A binder for this site has to cover exposed hydrophobic side chains, among them valine, methionine and tryptophan, while also satisfying the polar groups of the surrounding strands and loops. The target is the purine-binding chemotaxis protein CheW from Fischerella, and the binder is a helical minibinder of 75 residues. All structures and binding effects are computed rather than measured, with a model's score ranking the variants.

Target sequence: MKTENKQRYLSLTLKDKYIALITLEHVQEIFTIDLTNICRVPQVSSCVVGVYNWRGEMLWLVDLERMFGYPPLGSQTDLFSKLMVIKLQYQGKSLGILVREIRDIENLDIQFLKSPDEHLFSLELSPFVQGYFISPSEEILISLNTKAIFQAQIGVGN

Starting binder: SLARRAGRGRQQRPAREFVRRAAPEDRLKLLRQFIGSLLDFVPEEDRPEARAEFEELEERASSDPEFRAFLEEPR

Predicted starting complex, target first:
């Protein structure tokens, strides 16, 4: 019973030092990749980086910060190193999210999850915000809506 | 146009390049995964063309000896 109020999250850093949270139950694996091993695909959303061969299985890769309106990670000339991938799973589908930095696992009481305020978040980020927490150090931790992340990439034009 | 369809390879070329990087025993599976998920990632207006490419590749994977030879090529 008491565990129903706690939710585990994977925390990660975005470009402007915002902290984002992804529900841990949707995180299948975390690994690094070399950008040169990604196969680009034409005629897809600008957020899609390409496809990757993960242990003999295909994985679509998207740039999470590009979805939020930041410059693409893969287009920067000074970014030649490996990137972190969070392999998400939602309703039987998988999607790899490219991120710049993964922080930690957070165990937060969902009673304190605040409803999103449009004035707090940009027009590009707002559709992906489920809510937010305020940490004891007064940081804002943005809980991302995994369903919205998947729907944005599926190409459903509703 | 007919010239556009005859020169098709817009999604087939990336699919071939992707699977060619894989070990031969994985290529058919990876190709089917790529084809099967493509519709999820293309805009709605482009899906008829993408579906046609999907159907063509799927038929070739099952019935075209030249295509099967491609899938078995060494790196």
């Amino acid at each position: 019973m008491k565990t129903e109020n706690k939710q585990r999250y994977l925390s990660l850093t975005l470009k402007d030092k915002y902290i984002a949270l992804i529900t841990l139950e949707h995180v299948q694996e975390i690994f690094t990749i070399d950008l040169t091993n990604i196969c680009r695909v034409p005629q897809v959303s600008s957020c899609v980086v390409g496809v990757y061969n993960w242990r003999g299985e295909m994985l679509w890769l998207v740039d999470l910060e590009r979805m939020f309106g930041y410059p693409p990670l893969g287009s920067q000339t000074d970014l030649f190193s490996k990137l972190m991938v969070i392999k998400l799973q939602y309703q039987g589908k998988s999607l790899g999210i490219l991120v710049r930095e993964i922080r930690d696992i957070e165990n937060l009481d969902i009673q304190f999850l605040k409803s999103p305020d449009e004035h707090l978040f940009s027009l590009e980020l707002s559709p992906f915000v489920q809510g937010y927490f305020i940490s004891p150090s007064e940081e804002i931790l943005i809980s991302l809506n995994t369903k919205a992340i998947f729907q944005a990439q599926i190409g459903v034009g509703n | 146009s007919l010239a556009r369809r005859a020169g098709r390879g817009r999604q087939q070329r990336p699919a071939r390049e992707f699977v060619r990087r894989a070990a031969p025993e994985d290529r058919l599976k990876l190709l089917r995964q790529f084809i099967g998920s493509l519709l999820d990632f293309v805009p709605e207006e482009d899906r008829p063309e993408a579906r046609a490419e999907f159907e063509e590749l799927e038929e070739r994977a099952s019935s075209d000896p030249e295509f099967r030879a491609f899938l078995e090529e060494p790196r």

At the start, binder helix 1 lays F18 against target C39, V51, Y52, N53 and M58, while its R10, Q11 and P14 meet the target loop at P42 and Q43. Helix 2 runs from target G56 and E57 across M58 to W60 and L95. This design is the initial running best.

Step 1, F18G/E44N, gives a large predicted loss. Glycine removes the ring that covers the target patch around V51 and M58, and it tends to loosen a helix. Binder E44 only grazes target G157, so the missing ring is the likelier cause, although the variant cannot be placed reliably on the target.

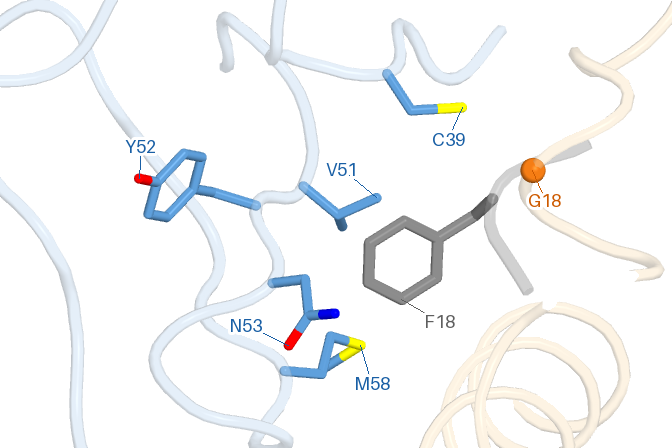
Binder F18->G overlaid on the earlier pose near target C39, V51 and M58, with the old side chain gray, the new one orange and target residues blue. Here and below, any dashes link polar atoms that lie close in one sampled model; the text follows the consensus of the predictions, so the two can differ.

In step 2, F18->P/L30->Y/L38->R scores far below the running best, with no dependable bound structure. Each mutation could hurt: proline interrupts helix 1, tyrosine needs more room than L30 occupies against target G56 to M58, and arginine puts a charge where L38 rests on target W60.

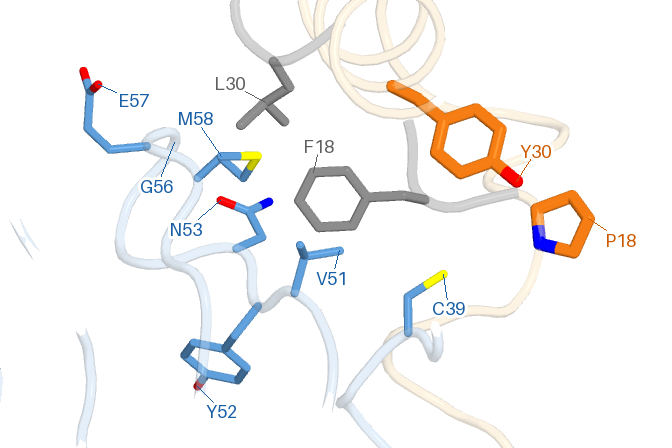
Binder F18->P and L30->Y on the earlier pose, with target V51, N53, E57 and M58.

Step 3 tries Q11->S/R21->T/F34->L, which is far inferior by the score. In the running best, Q11 hydrogen bonds to the backbone of target P42, R21 skims target T36 to C39, and F34 lies against target V41, V51, M58 and W60. All three side chains shrink, but the new binding mode is uncertain and the loss cannot be assigned to any one.

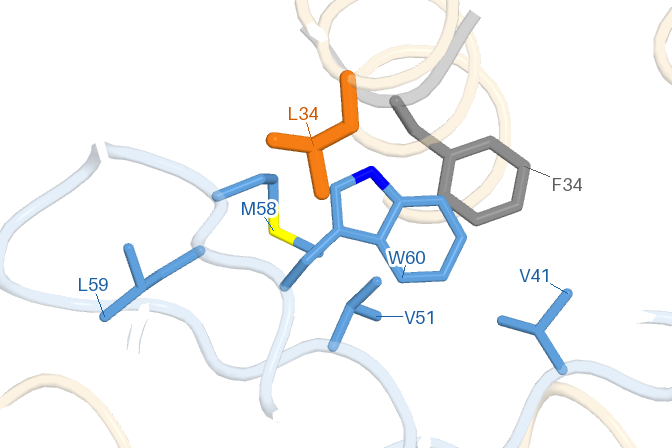
Binder F34->L beside target V41, V51, M58 and W60.

With R21->Q/Q33->K, step 4 shows a predicted loss. Binder Q33 hydrogen bonds to target E57 and the backbone of M58. Lysine might pair with E57, but unlike an amide it cannot accept a hydrogen bond. That explanation is tentative, since position 21 also changes and the pose is unresolved.

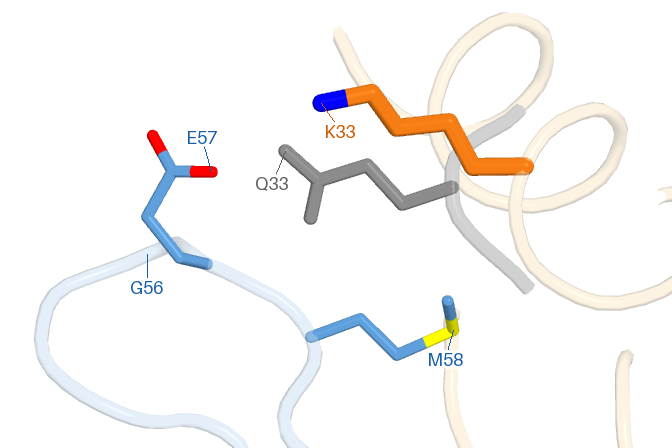
Binder Q33->K beside target G56, E57 and M58.

Step 5, F34->P/R47->P, scores far below the running best. Binder F34 sits mid-interface, whereas R47 in helix 3 has no lasting target contact. No reliable complex emerges, plausibly because prolines within two helices disturb the binder's own fold.

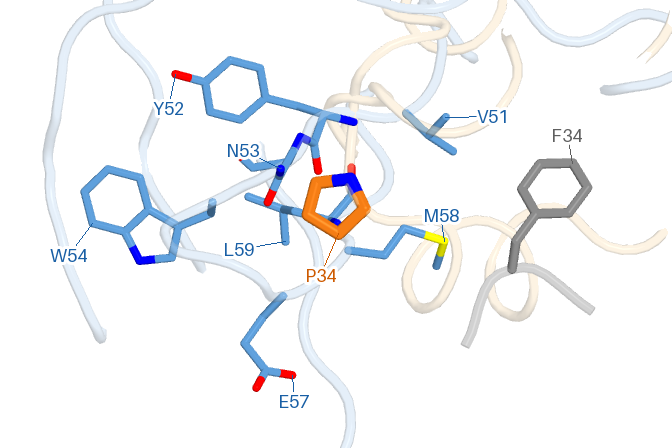
Binder F34->P on the earlier pose, with target V51, N53 and M58.

Q12->L/L30->R/Q33->R, in step 6, brings a large predicted loss. Binder Q12 has no regular target partner, but L30 and Q33 both lie on target M58. The variant's contacts are uncertain; presumably any attraction between the arginines and target E57 fails to replace the original packing and hydrogen bonds.

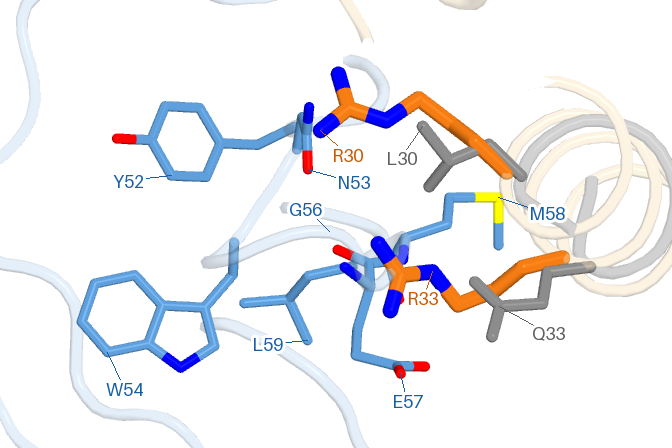
Binder L30->R and Q33->R on the earlier pose, with target G56, E57 and M58.

In step 7, R10->P/R21->K scores about level with the running best and is not kept. P10 still touches target Q43 but loses the arginine's hydrogen bond, and K21 only brushes target T36. Binder F41 gains a backbone hydrogen bond with target S45 and binder P43 meets target V44, while L30 leaves target G56. These changes appear to balance.

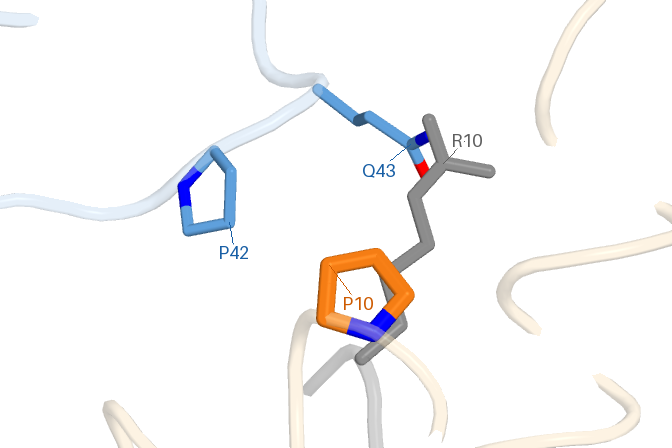
Binder R10->P beside target P42 and Q43.

Step 8 makes F18->S/V42->T, and the predicted loss is large. Binder V42 is a loop residue without sustained target contact. Although the new pose is unreliable, a small polar serine seems a poor replacement for the ring covering target V51 and M58.

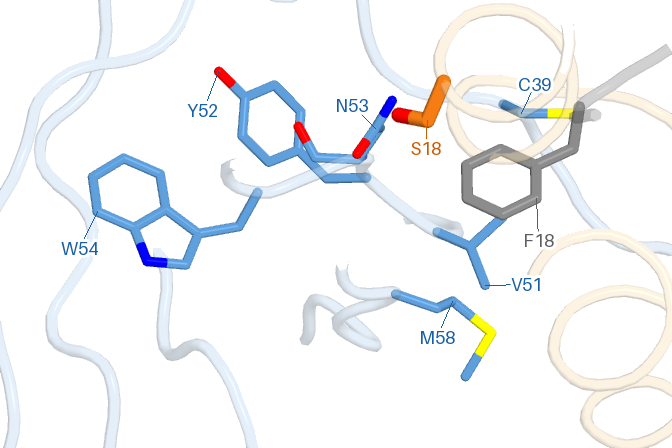
Binder F18->S on the earlier pose, with target C39, V51, Y52 and M58.

F18->S/F41->M, in step 9, is far inferior by the score and has no trustworthy placement. It also removes the ring that binder F41 sets against target W60, L95 and Q153. Because the serine is shared with step 8, this says little about methionine itself.

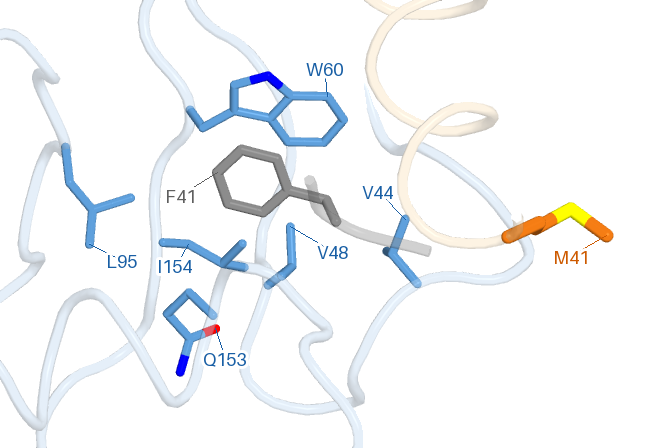
Binder F41->M on the earlier pose, with target W60, L95 and Q153.

Step 10, R10->P/S37->T, scores below the running best. Binder R10 hydrogen bonds to target Q43, and S37 to target W60. Proline gives up the former bond, while threonine keeps a hydroxyl and adds a methyl group. With the pose in doubt, the contacts do not explain the loss.

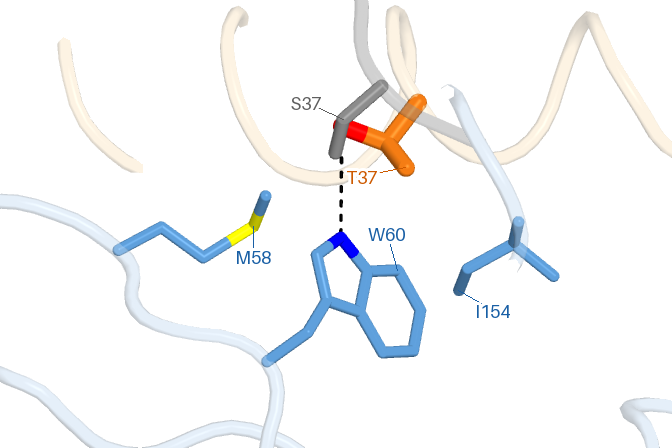
Binder S37->T beside target M58, W60 and I154.

Step 11, R10->P/P43->L, gives a large predicted gain and becomes the running best. Binder P43 hardly reaches target Q43, whereas L43 lies against target Q43 and V44 and forms a backbone-to-backbone hydrogen bond with Q43. P10 stays in contact with that glutamine, which also gains a hydrogen bond from binder Q11 and packing from D46. Replacing the loop proline frees a backbone NH, a plausible source of the gain, though the leucine is not tested alone.

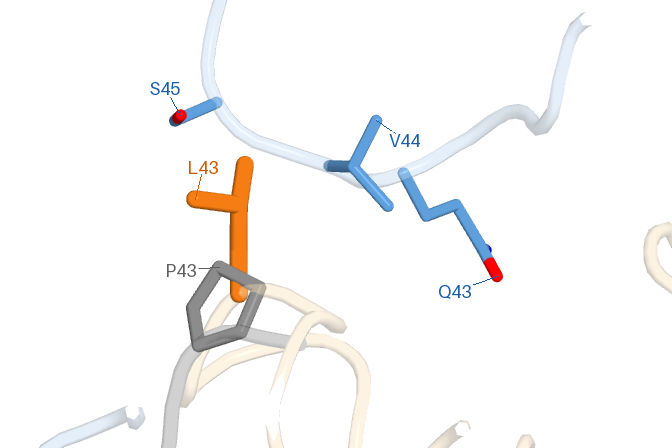
Binder P43->L beside target Q43, V44 and S45.

In step 12, Q11->Y/F18->L leaves the score essentially unchanged and is not carried forward. Y11 contacts target V41 and P42 and keeps the hydrogen bond to Q43, but not the one to the P42 backbone. L18 reaches only target V51 and N53. A smaller hydrophobe thus appears tolerable at position 18, at least alongside Y11.

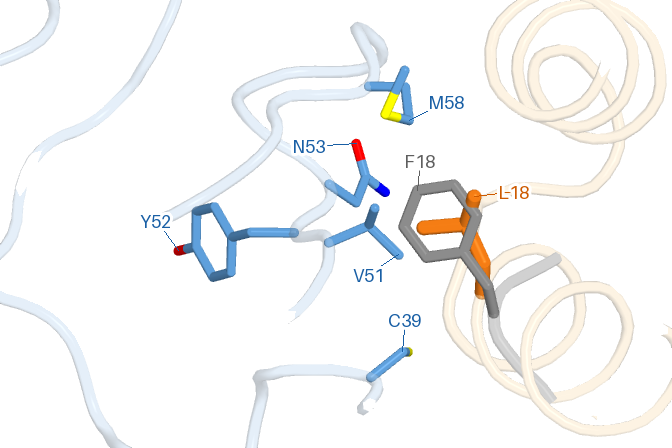
Binder F18->L beside target C39, V51, N53 and M58.

P14->A/S37->T/R60->A, step 13, is superior by the score, and all three mutations are kept. T37 retains the hydrogen bond to target W60 and shifts its packing to M58. A14 sits more loosely by target P42 than the proline does, and binder position 60 has no stable target contact before or after. The alanines may favor their helices. Given step 10, threonine cannot be called beneficial by itself.

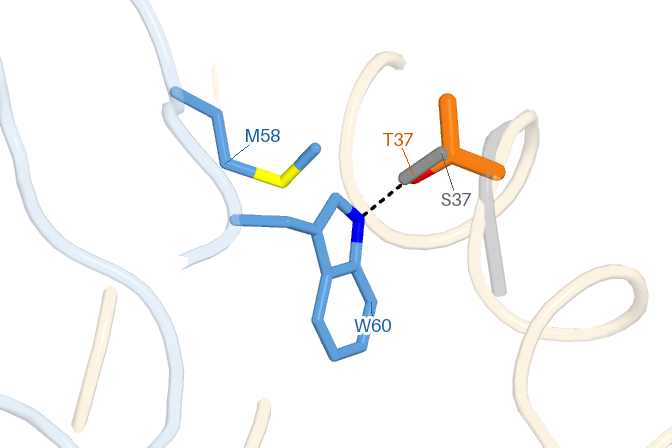
Binder S37->T beside target M58 and W60.

Step 14 introduces Q33->I/R47->N, for a large predicted loss. The isoleucine side chain cannot reproduce the glutamine's hydrogen bonds to target E57 and M58, while binder R47 merely grazes target G155. This points to position 33, though there is no reliable structure to check.

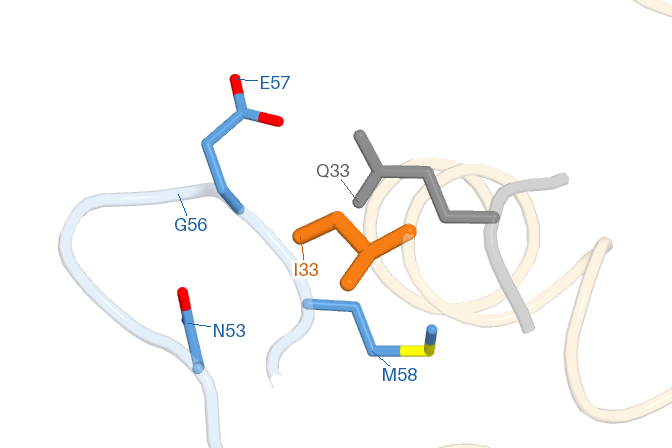
Binder Q33->I on the earlier pose, with target N53, E57 and M58.

In step 15, P10->W/F34->I scores far below the running best. Here P10 rests on target P42, and F34 on target V41, V51 and M58. Tryptophan may crowd the loop, or beta-branched isoleucine may fit helix 2 poorly; the uncertain pose leaves both possibilities open.

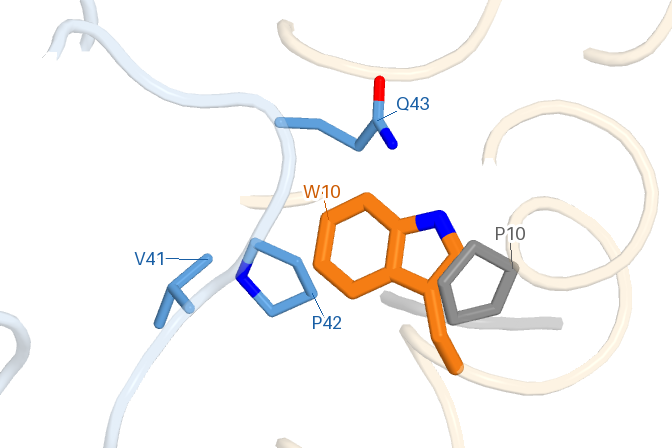
Binder P10->W beside target V41, P42 and Q43.

Step 16, Q11->Y/F34->L, yields a predicted gain and is the new running best. Y11 leaves target P42 to lie against Q43, hydrogen bonding to both its side chain and backbone. L34 contacts target W60 in place of V41, V51 and M58. Binder L30 reaches target N53 and F41 gains a backbone bond with target S45, while L43 loses its hold on Q43. Each mutation has appeared earlier without a gain, so their value seems to depend on context.

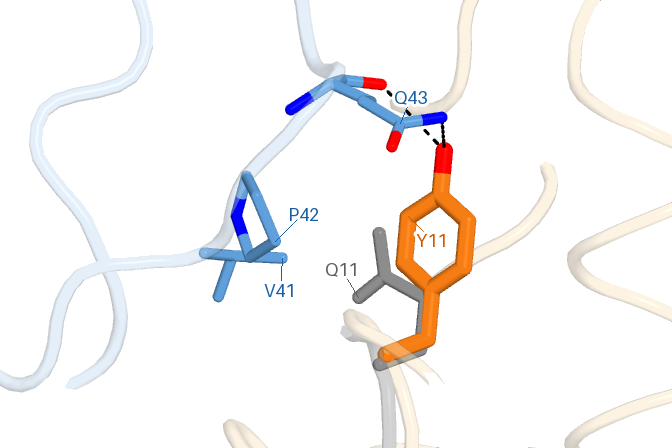
Binder Q11->Y beside target V41, P42 and Q43.

F18->Y/T37->I/F41->L, in step 17, is far inferior by the score. Tyrosine brings a hydroxyl to the patch around target V51, isoleucine removes the hydroxyl that bonds to target W60, and leucine offers less surface to W60 and L95. Any of these could contribute, and the variant has no dependable pose.

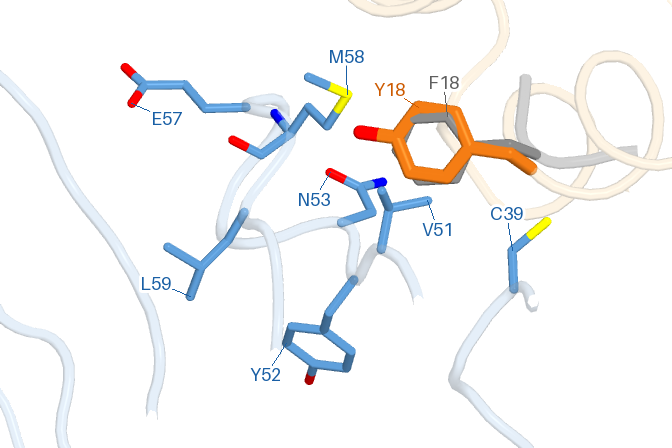
Binder F18->Y beside target C39, V51, Y52 and M58.

With R21->M/F41->W, step 18 roughly ties the running best and is not adopted. M21 keeps the contact with target C39 and adds N37. W41 preserves the phenylalanine's contacts, extends to target V44, V48 and V62, and both touches and hydrogen bonds to Q153. The broader contact does not translate into a better score, for reasons the structure leaves unclear.

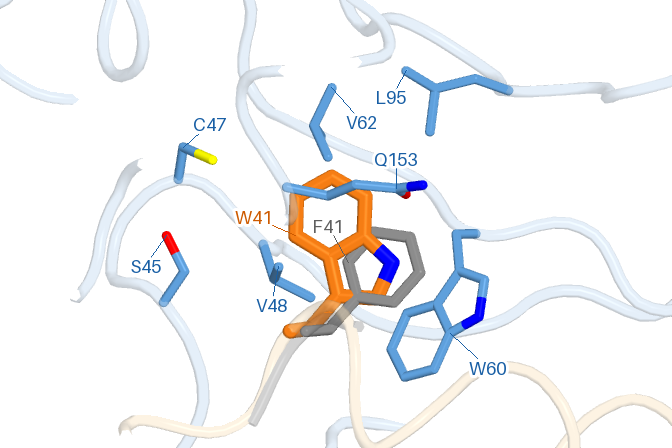
Binder F41->W beside target V48, W60, V62, L95 and Q153.

Step 19, R21->P/E44->D, scores below the running best. P21 loses the arginine's contact with target C39, and D44, like the glutamate, only skims target G155. Binder Y11 also loses its packing against target Q43, and F41 its backbone bond with target S45. Proline may distort helix 1 enough to shift these distant contacts.

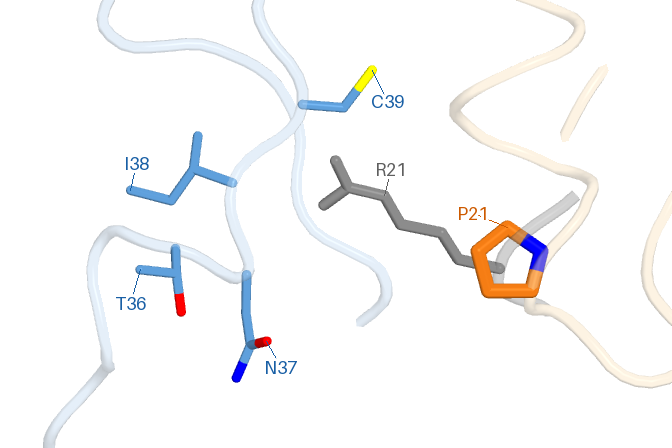
Binder R21->P beside target T36, N37, I38 and C39.

The best design overall is that of step 16. It carries R10->P/Q11->Y/P14->A/F34->L/S37->T/P43->L/R60->A, scores far above the start, and has a confidently predicted interface.

Final binder: SLARRAGRGPYQRAAREFVRRAAPEDRLKLLRQLIGTLLDFVLEEDRPEARAEFEELEEAASSDPEFRAFLEEPR

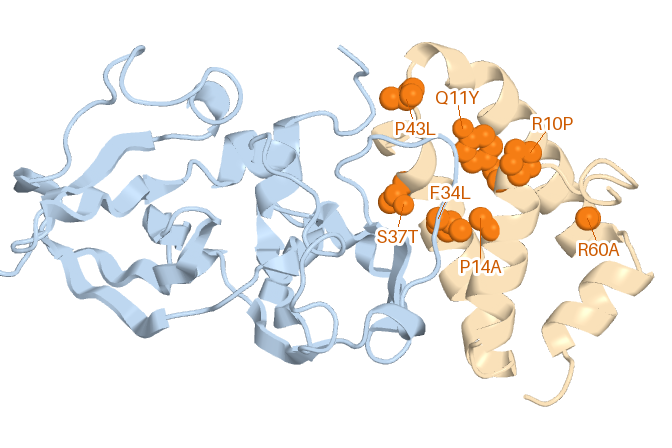
The final complex, with the target pale blue, the binder pale orange and side chains that differ from the start as orange spheres.

The predictions favor a binder with a hydrophobic center and well-placed hydrogen bonds around it. Binder position 18 calls for a sizeable nonpolar side chain over target V51 and N53: phenylalanine serves, and leucine is tolerated in one pairing. On helix 2, leucines at 30, 34 and 38 cover target M58 and W60, and an aromatic residue at 41 spans W60 and L95, with no evident advantage for tryptophan. Glutamine is favored at 33 for its bonds to target E57 and the M58 backbone, next to the salt bridge from binder K29 to E57. A small hydroxyl side chain at 37 suits target W60. At the target's Q43 to S45 loop, the favored combination is tyrosine at binder position 11, leucine at 43 and a backbone able to hydrogen bond.

Because the mutations come in groups, the cautions are inferences too. The predictions disfavor tiny or polar residues at binder position 18, replacement of Q33, arginine at 30 or 38, and proline at helical positions such as 18, 21 and 34, although proline is accommodated at 10.